The binder, a nanobody, covered a loop-rich surface of a bacterial cysteine hydrolase family protein, where prolines and other hydrophobic side chains lay among polar and charged groups. All structures and outcomes here came from computation, and no affinity was measured.

Target sequence: MTLRAIGIDTALIIIDLQQGTAKNPFIHPIGGVIENASKLVTVFRRHQFPVVFISFRPNARPSRNDSIKTGAQEAPVDFLSPLPALHPAPGDILIEKTTWSAFAGTELDPILKERGITRLVLAGVATSIGVESSARAAYDLGYGLVVVSDAITDLRRETHDNSLERVFPIIAEIGLTVDVIGAFED

Starting nanobody: QVQLQESGGGLVQPGGSLRLSCAASGLTFSEFSVSWYRQAPGKERELVATTDAGDTSIQYADSVKGRFTISRDNAKNTVSLQMNSLKPEDTAVYYCNLERFEGYQYSFYWGQGTQVTVSS

A model of the two together, with the target as the first chain:
């Protein structure tokens, strides 16, 4: 599918591609997802469009219910570190979240609104969790969305496919990394 | 109750060797990724070596590659760190860390640490 042209109203949102999560047993080789995310970072930065890195801090919320396991201690400090292969830079936006959505309890929405952003390109992990939760929240907030189907992955095939086949088509355009790169105005 | 106990630290001369061990109880050890961290006086705790739950992916900090070897024995609920060609810069408290991600939730456990001192 040919994507609408990507312009100054668009930001790249990289969800939870960080040291601590990159080692999880994803259904796709994570190296390929990281490589595609890196290509997206490069093209957005070249055009001086915003690049946002979202990092997840586990176990940061107070007790909410019984789902928090007994004996869960503090994550190692390097758990939240951005992946070097994504080449984070001083001008990039860094957002830390403590739950699924990149918007929940964070400054992401006001930061994007101040910059005139109305459309988001989403990549990262996990497809049915952080990516989907953020996509649904962004949709509710009025953002246009592009989900990059070869720059997302999940731990389970069924949940990944459900998000990609049943949820995202209702709320977003879906494209490959090459489609996004090809949609830039030059 | 989950318990981790490191052992095998001590005083050794430069160029010497030590083998650290971390014994775990109260958990299904094979479900965890296992890492060794170290912390020198006045410095932040840093990653030394890690092996995943399937024992198929092993990573080392650049400063220890070729000198340190991580291995695990799931039948004994232990992980080991063989440290060769030790340098004064390796002086630190060494900690084992267990990590599991299941049901979209993280569990982390830390041992109490074992001192390694490399001095002439």
């Amino acid at each position: 599918m040919t994507l609408r042209a990507i312009g100054i109203d668009t930001a790249l949102i990289i969800i939870d591609l960080q040291q601590g999560t990159a080692k999880n047993p994803f259904i796709h080789p994570i190296g390929g997802v990281i490589e595609n995310a890196s290509k997206l970072v490069t093209v957005f930065r070249r055009h001086q469009f915003p690049v946002v890195f979202i990092s997840f801090r586990p176990n940061a919320r107070p007790s909410r219910n019984d789902s928090i396991k007994t004996g869960a201690q503090e994550a190692p400090v390097d758990f939240l570190s951005p992946l070097p292969a994504l080449h984070p830079a001083p001008g990039d936006i860094l957002i830390e979240k403590t739950t699924w959505s990149a918007f929940a309890g964070t400054e992401l929405d006001p930061i994007l609104k101040e910059r005139g952003i109305t459309r988001l390109v989403l990549a990262g992990v996990a497809t049915s969790i952080g990516v989907e939760s953020s996509a649904r929240a962004a949709y509710d907030l009025g953002y246009g969305l592009v989900v990059v189907s070869d720059a997302i992955t999940d731990l389970r095939r069924e949940t990944h496919d459900n998000s990609l086949e049943r949820v995202f088509p209702i709320i977003a355009e879906i494209g490959l990394t090459v489609d996004v790169i090809g949609a830039f105005e030059d | 109750q989950v318990q981790l106990q490191e052992s095998g630290g001590g005083l050794v001369q430069p160029g010497g060797s030590l083998r650290l061990s971390c014994a775990a109880s109260g958990l299904t050890f094979s479900e965890f990724s296992v890492s060794w961290y170290r912390q020198a006086p006045g410095k932040e705790r840093e990653l030394v070596a890690t092996t995943d739950a399937g024992d198929t992916s092993i990573q080392y900090a650049d400063s220890v590659k070729g000198r340190f070897t991580i291995s695990r024995d799931n039948a004994k609920n232990t992980v080991s760190l063989q440290m060769n060609s030790l340098k004064p810069e390796d002086t630190a408290v060494y900690y084992c860390n267990l990590e599991r991600f299941e049901g979209y939730q993280y569990s982390f456990y830390w041992g109490q640490g074992t001192q390694v001192t490399v001095s002439s």

Numbering runs sequentially along each chain and follows no antibody scheme. All mutations were in the binder.

## Variant 1: Y106M and F108R

In CDR3, Y106 hydrogen-bonded to target N24 and N59 and lay against F56, P58 and F79. Binder F108 covered target P58, E74, A75, P76 and F79. As a result of Y106M and F108R, predicted affinity fell sharply below that of the start. The variant could not be placed reliably, perhaps because this largely hydrophobic patch needed one or both rings.

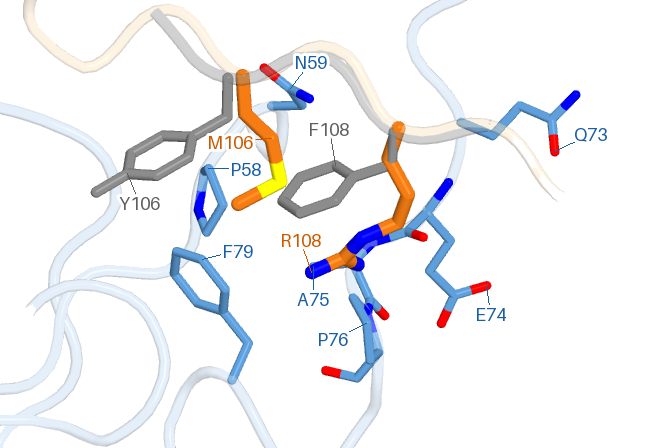
F108R and Y106M on the earlier pose near target P58, P76 and F79, with old side chains gray, new ones orange and target residues blue. The close-ups each come from a single predicted structure, whose polar contacts are dashed; a bond that most other predictions lack is treated as absent in the text.

## Variant 2: Y104F and Y106T

In CDR3, Y104 touched target I129 and L155 and hydrogen-bonded to D154, while Y106 met target F56, P58 and F79. After Y104F and Y106T, the binder showed a loss in predicted affinity relative to the start. The pose shifted, bringing F104 against target R61 and T99. T106 kept only the backbone bond to target N59, probably being too short to replace the ring.

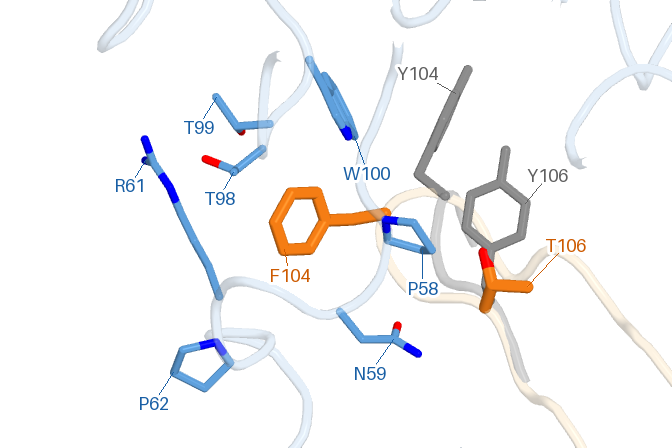
Y104F and Y106T near target N59, R61 and T99, with the old binder overlaid on the new pose.

## Variant 3: G54L and S57Y

Neither G54 nor S57, both in CDR2, had a lasting target contact. Edited by G54L and S57Y, the binder was predicted to bind more strongly, and both mutations were carried forward. Y57 reached the target's helical residues A22, I30 and I34, while L54 found no consistent partner. Binder S33 and D52 now touched target K23, and binder Q59 hydrogen-bonded to target Q19. Covering more hydrophobic surface plausibly helped.

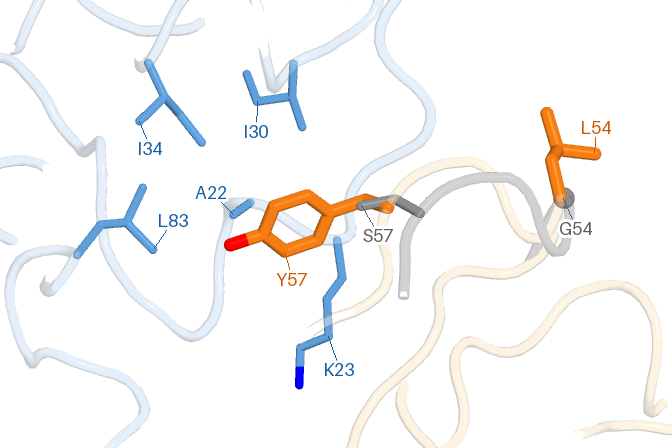
S57Y and G54L with target A22, I30 and I34, the old binder overlaid on the new pose.

## Variant 4: Q59H and F108L

Q59 in CDR2 bonded to target Q19, and F108 rested on the patch around target P76. As a result of Q59H and F108L, computed affinity dropped far below that of variant 3. No dependable pose emerged. Leucine may have been a poor substitute for a flat ring, though Q59H could also have contributed.

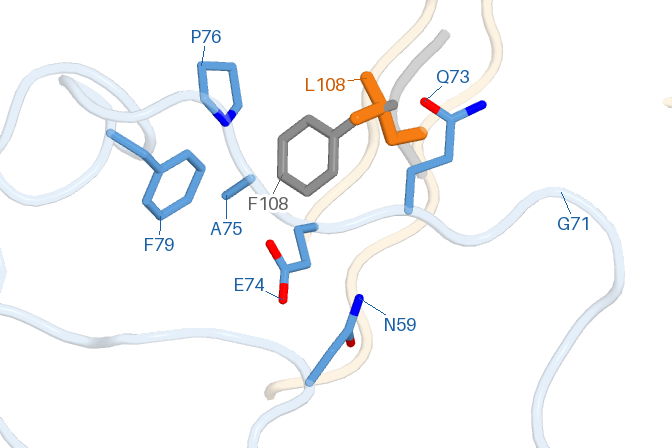
F108L beside target A75, P76 and F79.

## Variant 5: Y57F and F108P

Y57 lay against target A22, I30 and I34, and F108 against target P76 and its neighbours. After Y57F and F108P, the binder showed a large predicted loss relative to variant 3. Its placement was uncertain. Proline removed an aromatic ring and a backbone NH, and may have distorted CDR3.

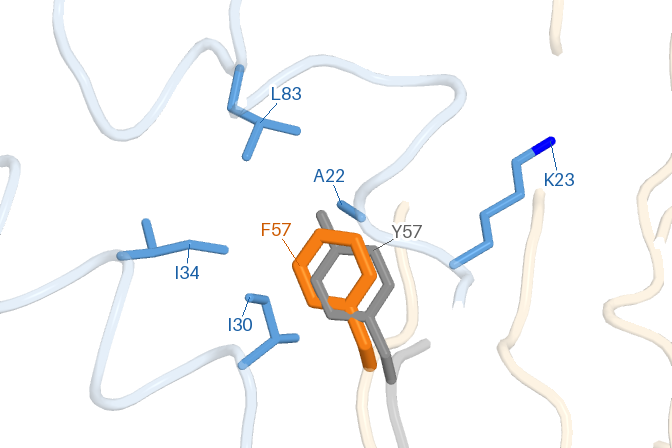
Y57F beside target A22, I30 and I34.

## Variant 6: S33I and Y57E

S33 in CDR1 touched target K23, and Y57 covered the helical patch. With S33I and Y57E, the binder was expected to bind less strongly than variant 3. I33 only grazed target K23, E57 had no stable contact, and the bond to target Q19 disappeared. A carboxylate probably suited the nonpolar patch poorly.

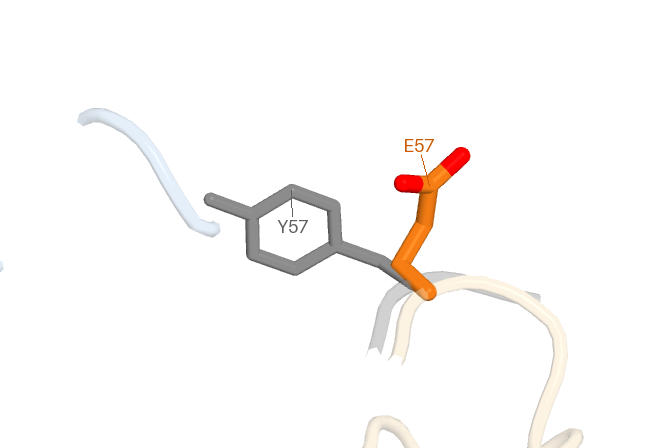
Y57E, with the old binder overlaid on the new pose.

## Variant 7: S33N and F101L

S33 contacted target K23, while F101 in CDR3 contacted target N24 and L155. As a result of S33N and F101L, modelled affinity decreased from that of variant 3. Both replacements kept those partners, so their own contacts did not explain the decline. Elsewhere, binder D52, Y57 and Q59 lost target K23, I34 and Q19, respectively.

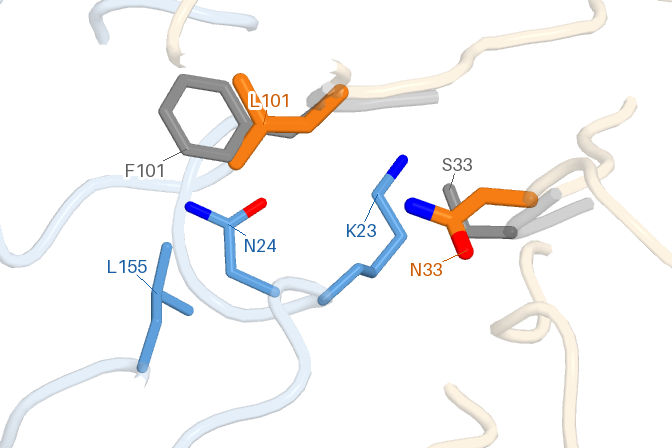
F101L and S33N with target K23, N24 and L155.

## Variant 8: Y57I and F108T

Y57 sat on the target's helical patch, and F108 on the loop patch around target P76. After Y57I and F108T, predicted affinity fell far short of variant 3. The complex could not be modelled with confidence. These shorter, beta-branched side chains may have covered too little of either surface.

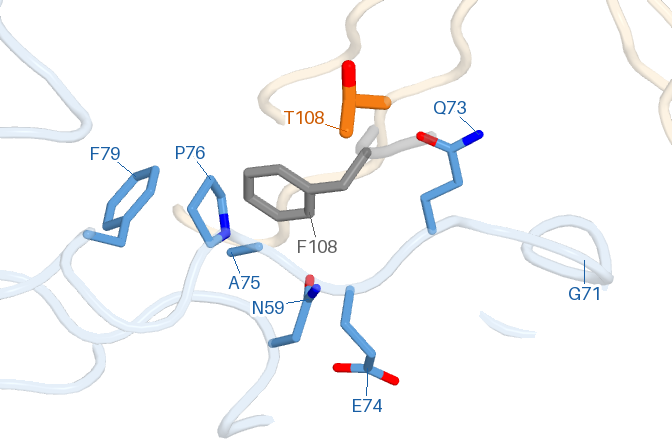
F108T beside target A75, P76 and F79.

## Variant 9: Y57F and F101W

Y57 touched target A22, I30 and I34, and F101 touched target N24 and L155. Edited by Y57F and F101W, the binder was predicted to bind about as strongly as variant 3, which remained the best design so far. F57 kept the same partners, suggesting that the hydroxyl was dispensable and that F108P had driven the loss in variant 5. W101 retained target L155 but left N24.

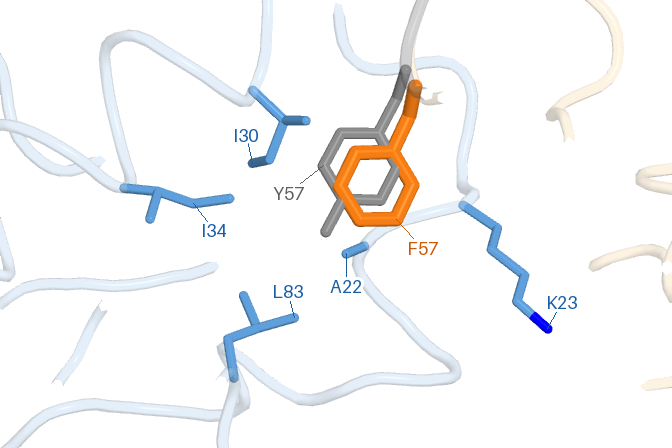
Y57F with target A22, I30 and I34.

## Variant 10: S33A and D52N

S33 in CDR1 and D52 in CDR2 both leaned against target K23. As a result of S33A and D52N, predicted affinity increased over variant 3, and both were kept. A33 and N52 still touched the lysine, which gained a hydrogen bond with binder framework Y37, and binder L54 reached target P25. Small or neutral neighbours may have let the lysine settle better, though neither mutation was tested alone.

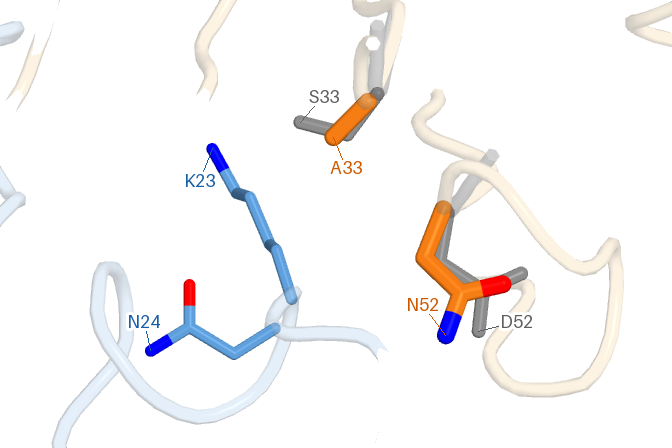
D52N and S33A beside target K23 and N24.

## Variant 11: T56D and E99Q

T56 in CDR2 had no persistent contact, while E99 in CDR3 formed a salt bridge with target K23 and touched F79. After T56D and E99Q, the binder showed a gain in computed affinity over variant 10 and became the best design so far. Q99 hydrogen-bonded to the backbone of target G20, D56 brushed target P29, and Q59 regained target Q19. A neutral amide may have been easier to bury than a carboxylate, but D56 could share the credit.

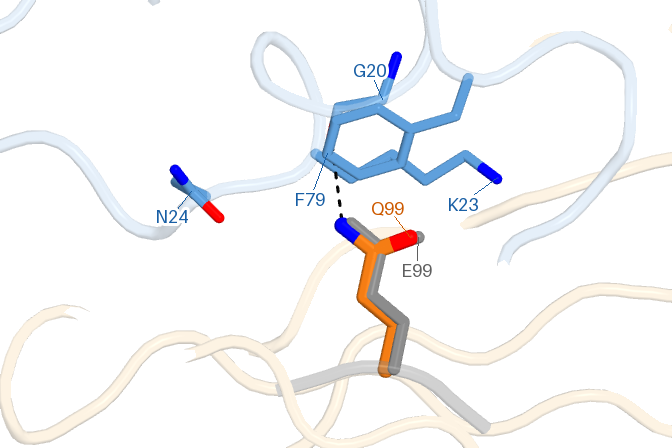
E99Q among target G20, K23, N24 and F79.

## Variant 12: L54N and Q99T

L54 rested on target P25, and Q99 bonded to target G20. With L54N and Q99T, the binder was predicted to bind less strongly than variant 11. N54 still met the proline, but T99 lost the backbone bond and only skimmed target K23. Threonine probably lacked the reach of glutamine.

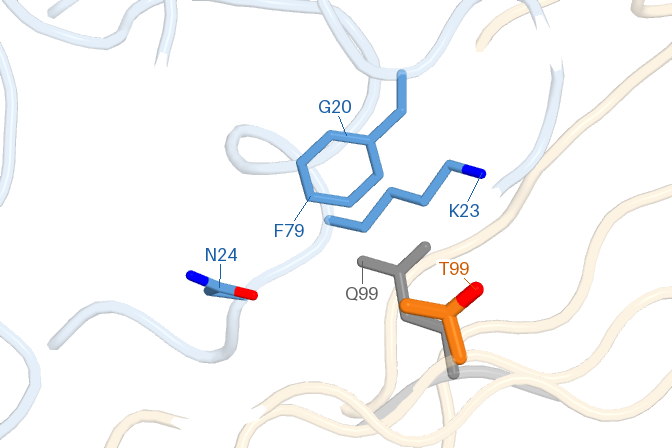
Q99T near target G20 and K23.

## Variant 13: Y106Q and F108S

Y106 contacted target N24, F56, P58, N59 and F79, and F108 covered the adjoining surface around target P76. As a result of Y106Q and F108S, predicted affinity fell steeply from that of variant 11. Q106 lost target N24 and F56, while S108 hydrogen-bonded to the backbone of target Q73 and E74. Those polar bonds apparently could not replace aromatic packing.

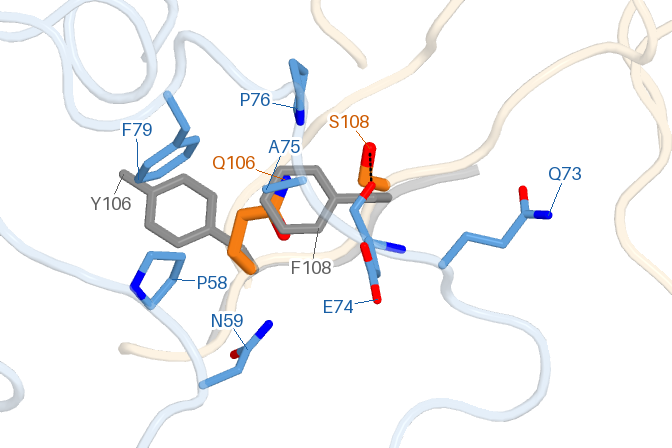
Y106Q and F108S with target P58, Q73, E74 and F79.

## Variant 14: S35R and Y104V

S35 in CDR1 hydrogen-bonded to target K23, and Y104 lay against target W100 and I129. After S35R and Y104V, the binder showed a large loss in modelled affinity relative to variant 11. R35 formed a salt bridge with target D78 but sat close to target K23, which lost its bond to binder Y37. V104 touched target I68 instead of the tyrosine's partners. Charge repulsion and lost packing may both have mattered.

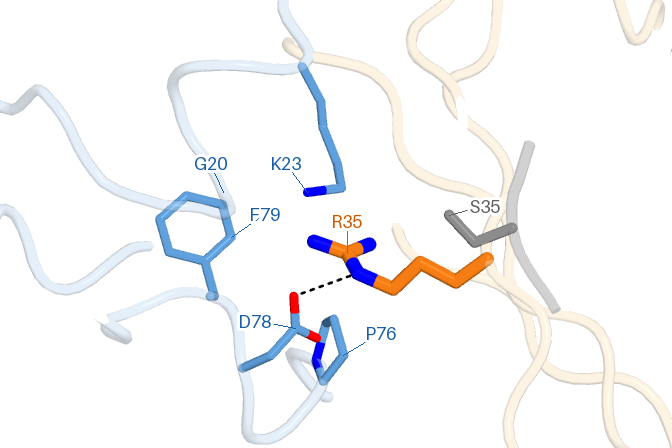
S35R near target K23, P76 and D78.

## Variant 15: S35R and F108S

S35 bonded to target K23, and F108 covered the patch around target P76. Edited by S35R and F108S, the binder was expected to bind far less strongly than variant 11. There was no trustworthy pose to inspect, but each mutation had already accompanied a large predicted loss.

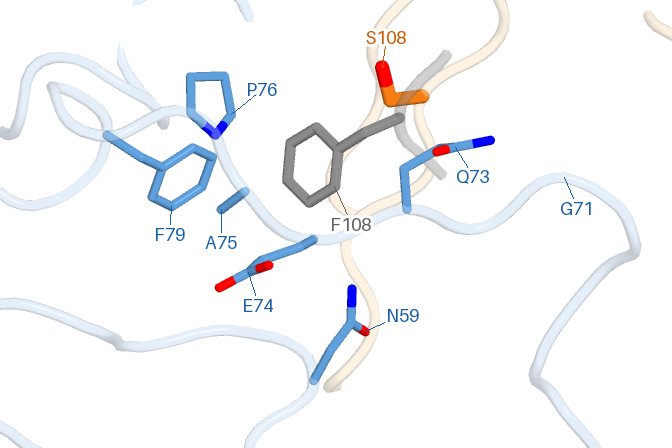
F108S beside target A75, P76 and F79.

## Variant 16: A33D and Q99T

A33 touched target K23, and Q99 bonded to target G20. As a result of A33D and Q99T, predicted affinity dropped far below that of variant 11. D33 touched the lysine without forming a salt bridge, T99 had no regular partner, and binder S35 and Y37 lost their bonds to the lysine as binder T50 gained one. Aspartate may have disturbed this network despite its complementary charge.

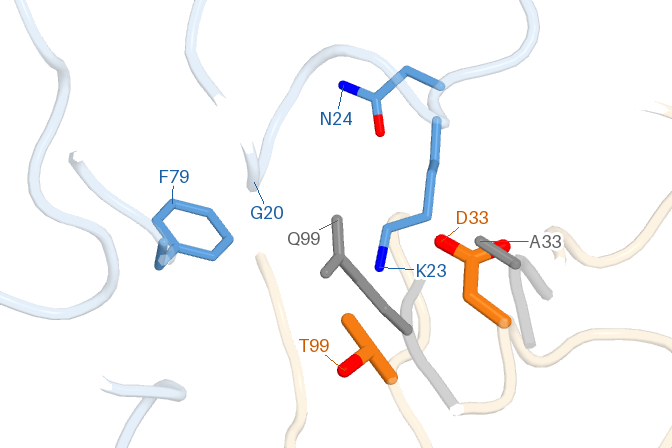
Q99T and A33D near target G20, K23 and N24.

## The design and its target

Variant 11 was the best overall, with predicted binding far stronger than at the start. It carried S33A, D52N, G54L, T56D, S57Y and E99Q.

Final sequence: QVQLQESGGGLVQPGGSLRLSCAASGLTFSEFAVSWYRQAPGKERELVATTNALDDYIQYADSVKGRFTISRDNAKNTVSLQMNSLKPEDTAVYYCNLQRFEGYQYSFYWGQGTQVTVSS

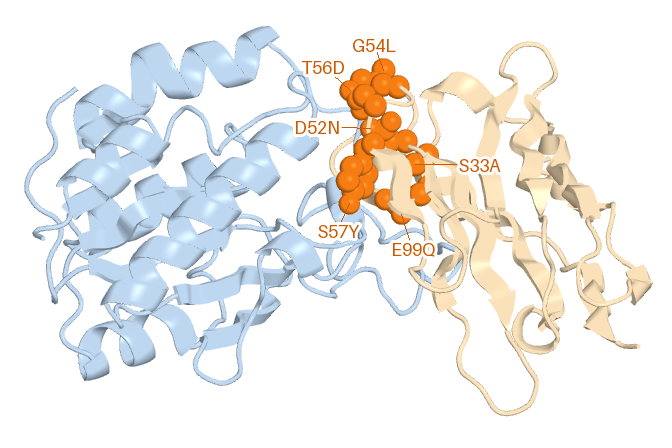
The final complex, with the target pale blue, the binder pale orange and side chains that differ from the start as orange spheres.

The predictions favored aromatic rings at binder positions 106 and 108, over target F56, P58, P76 and F79. Every replacement of F108 came with a large predicted loss, although always alongside another mutation. They also favored tyrosine or phenylalanine at binder 57, against target A22, I30 and I34, and, less certainly, aromatics at binder 101 and 104.

Around target K23, the preferred binder residues were neutral: a small A33, an amide at 52, S35 and Y37 as hydrogen-bond partners, and Q99 reaching the target backbone. The predictions argued against smaller side chains at binder 106 and 108, threonine at 99, and new charges at 33, 35 or 57.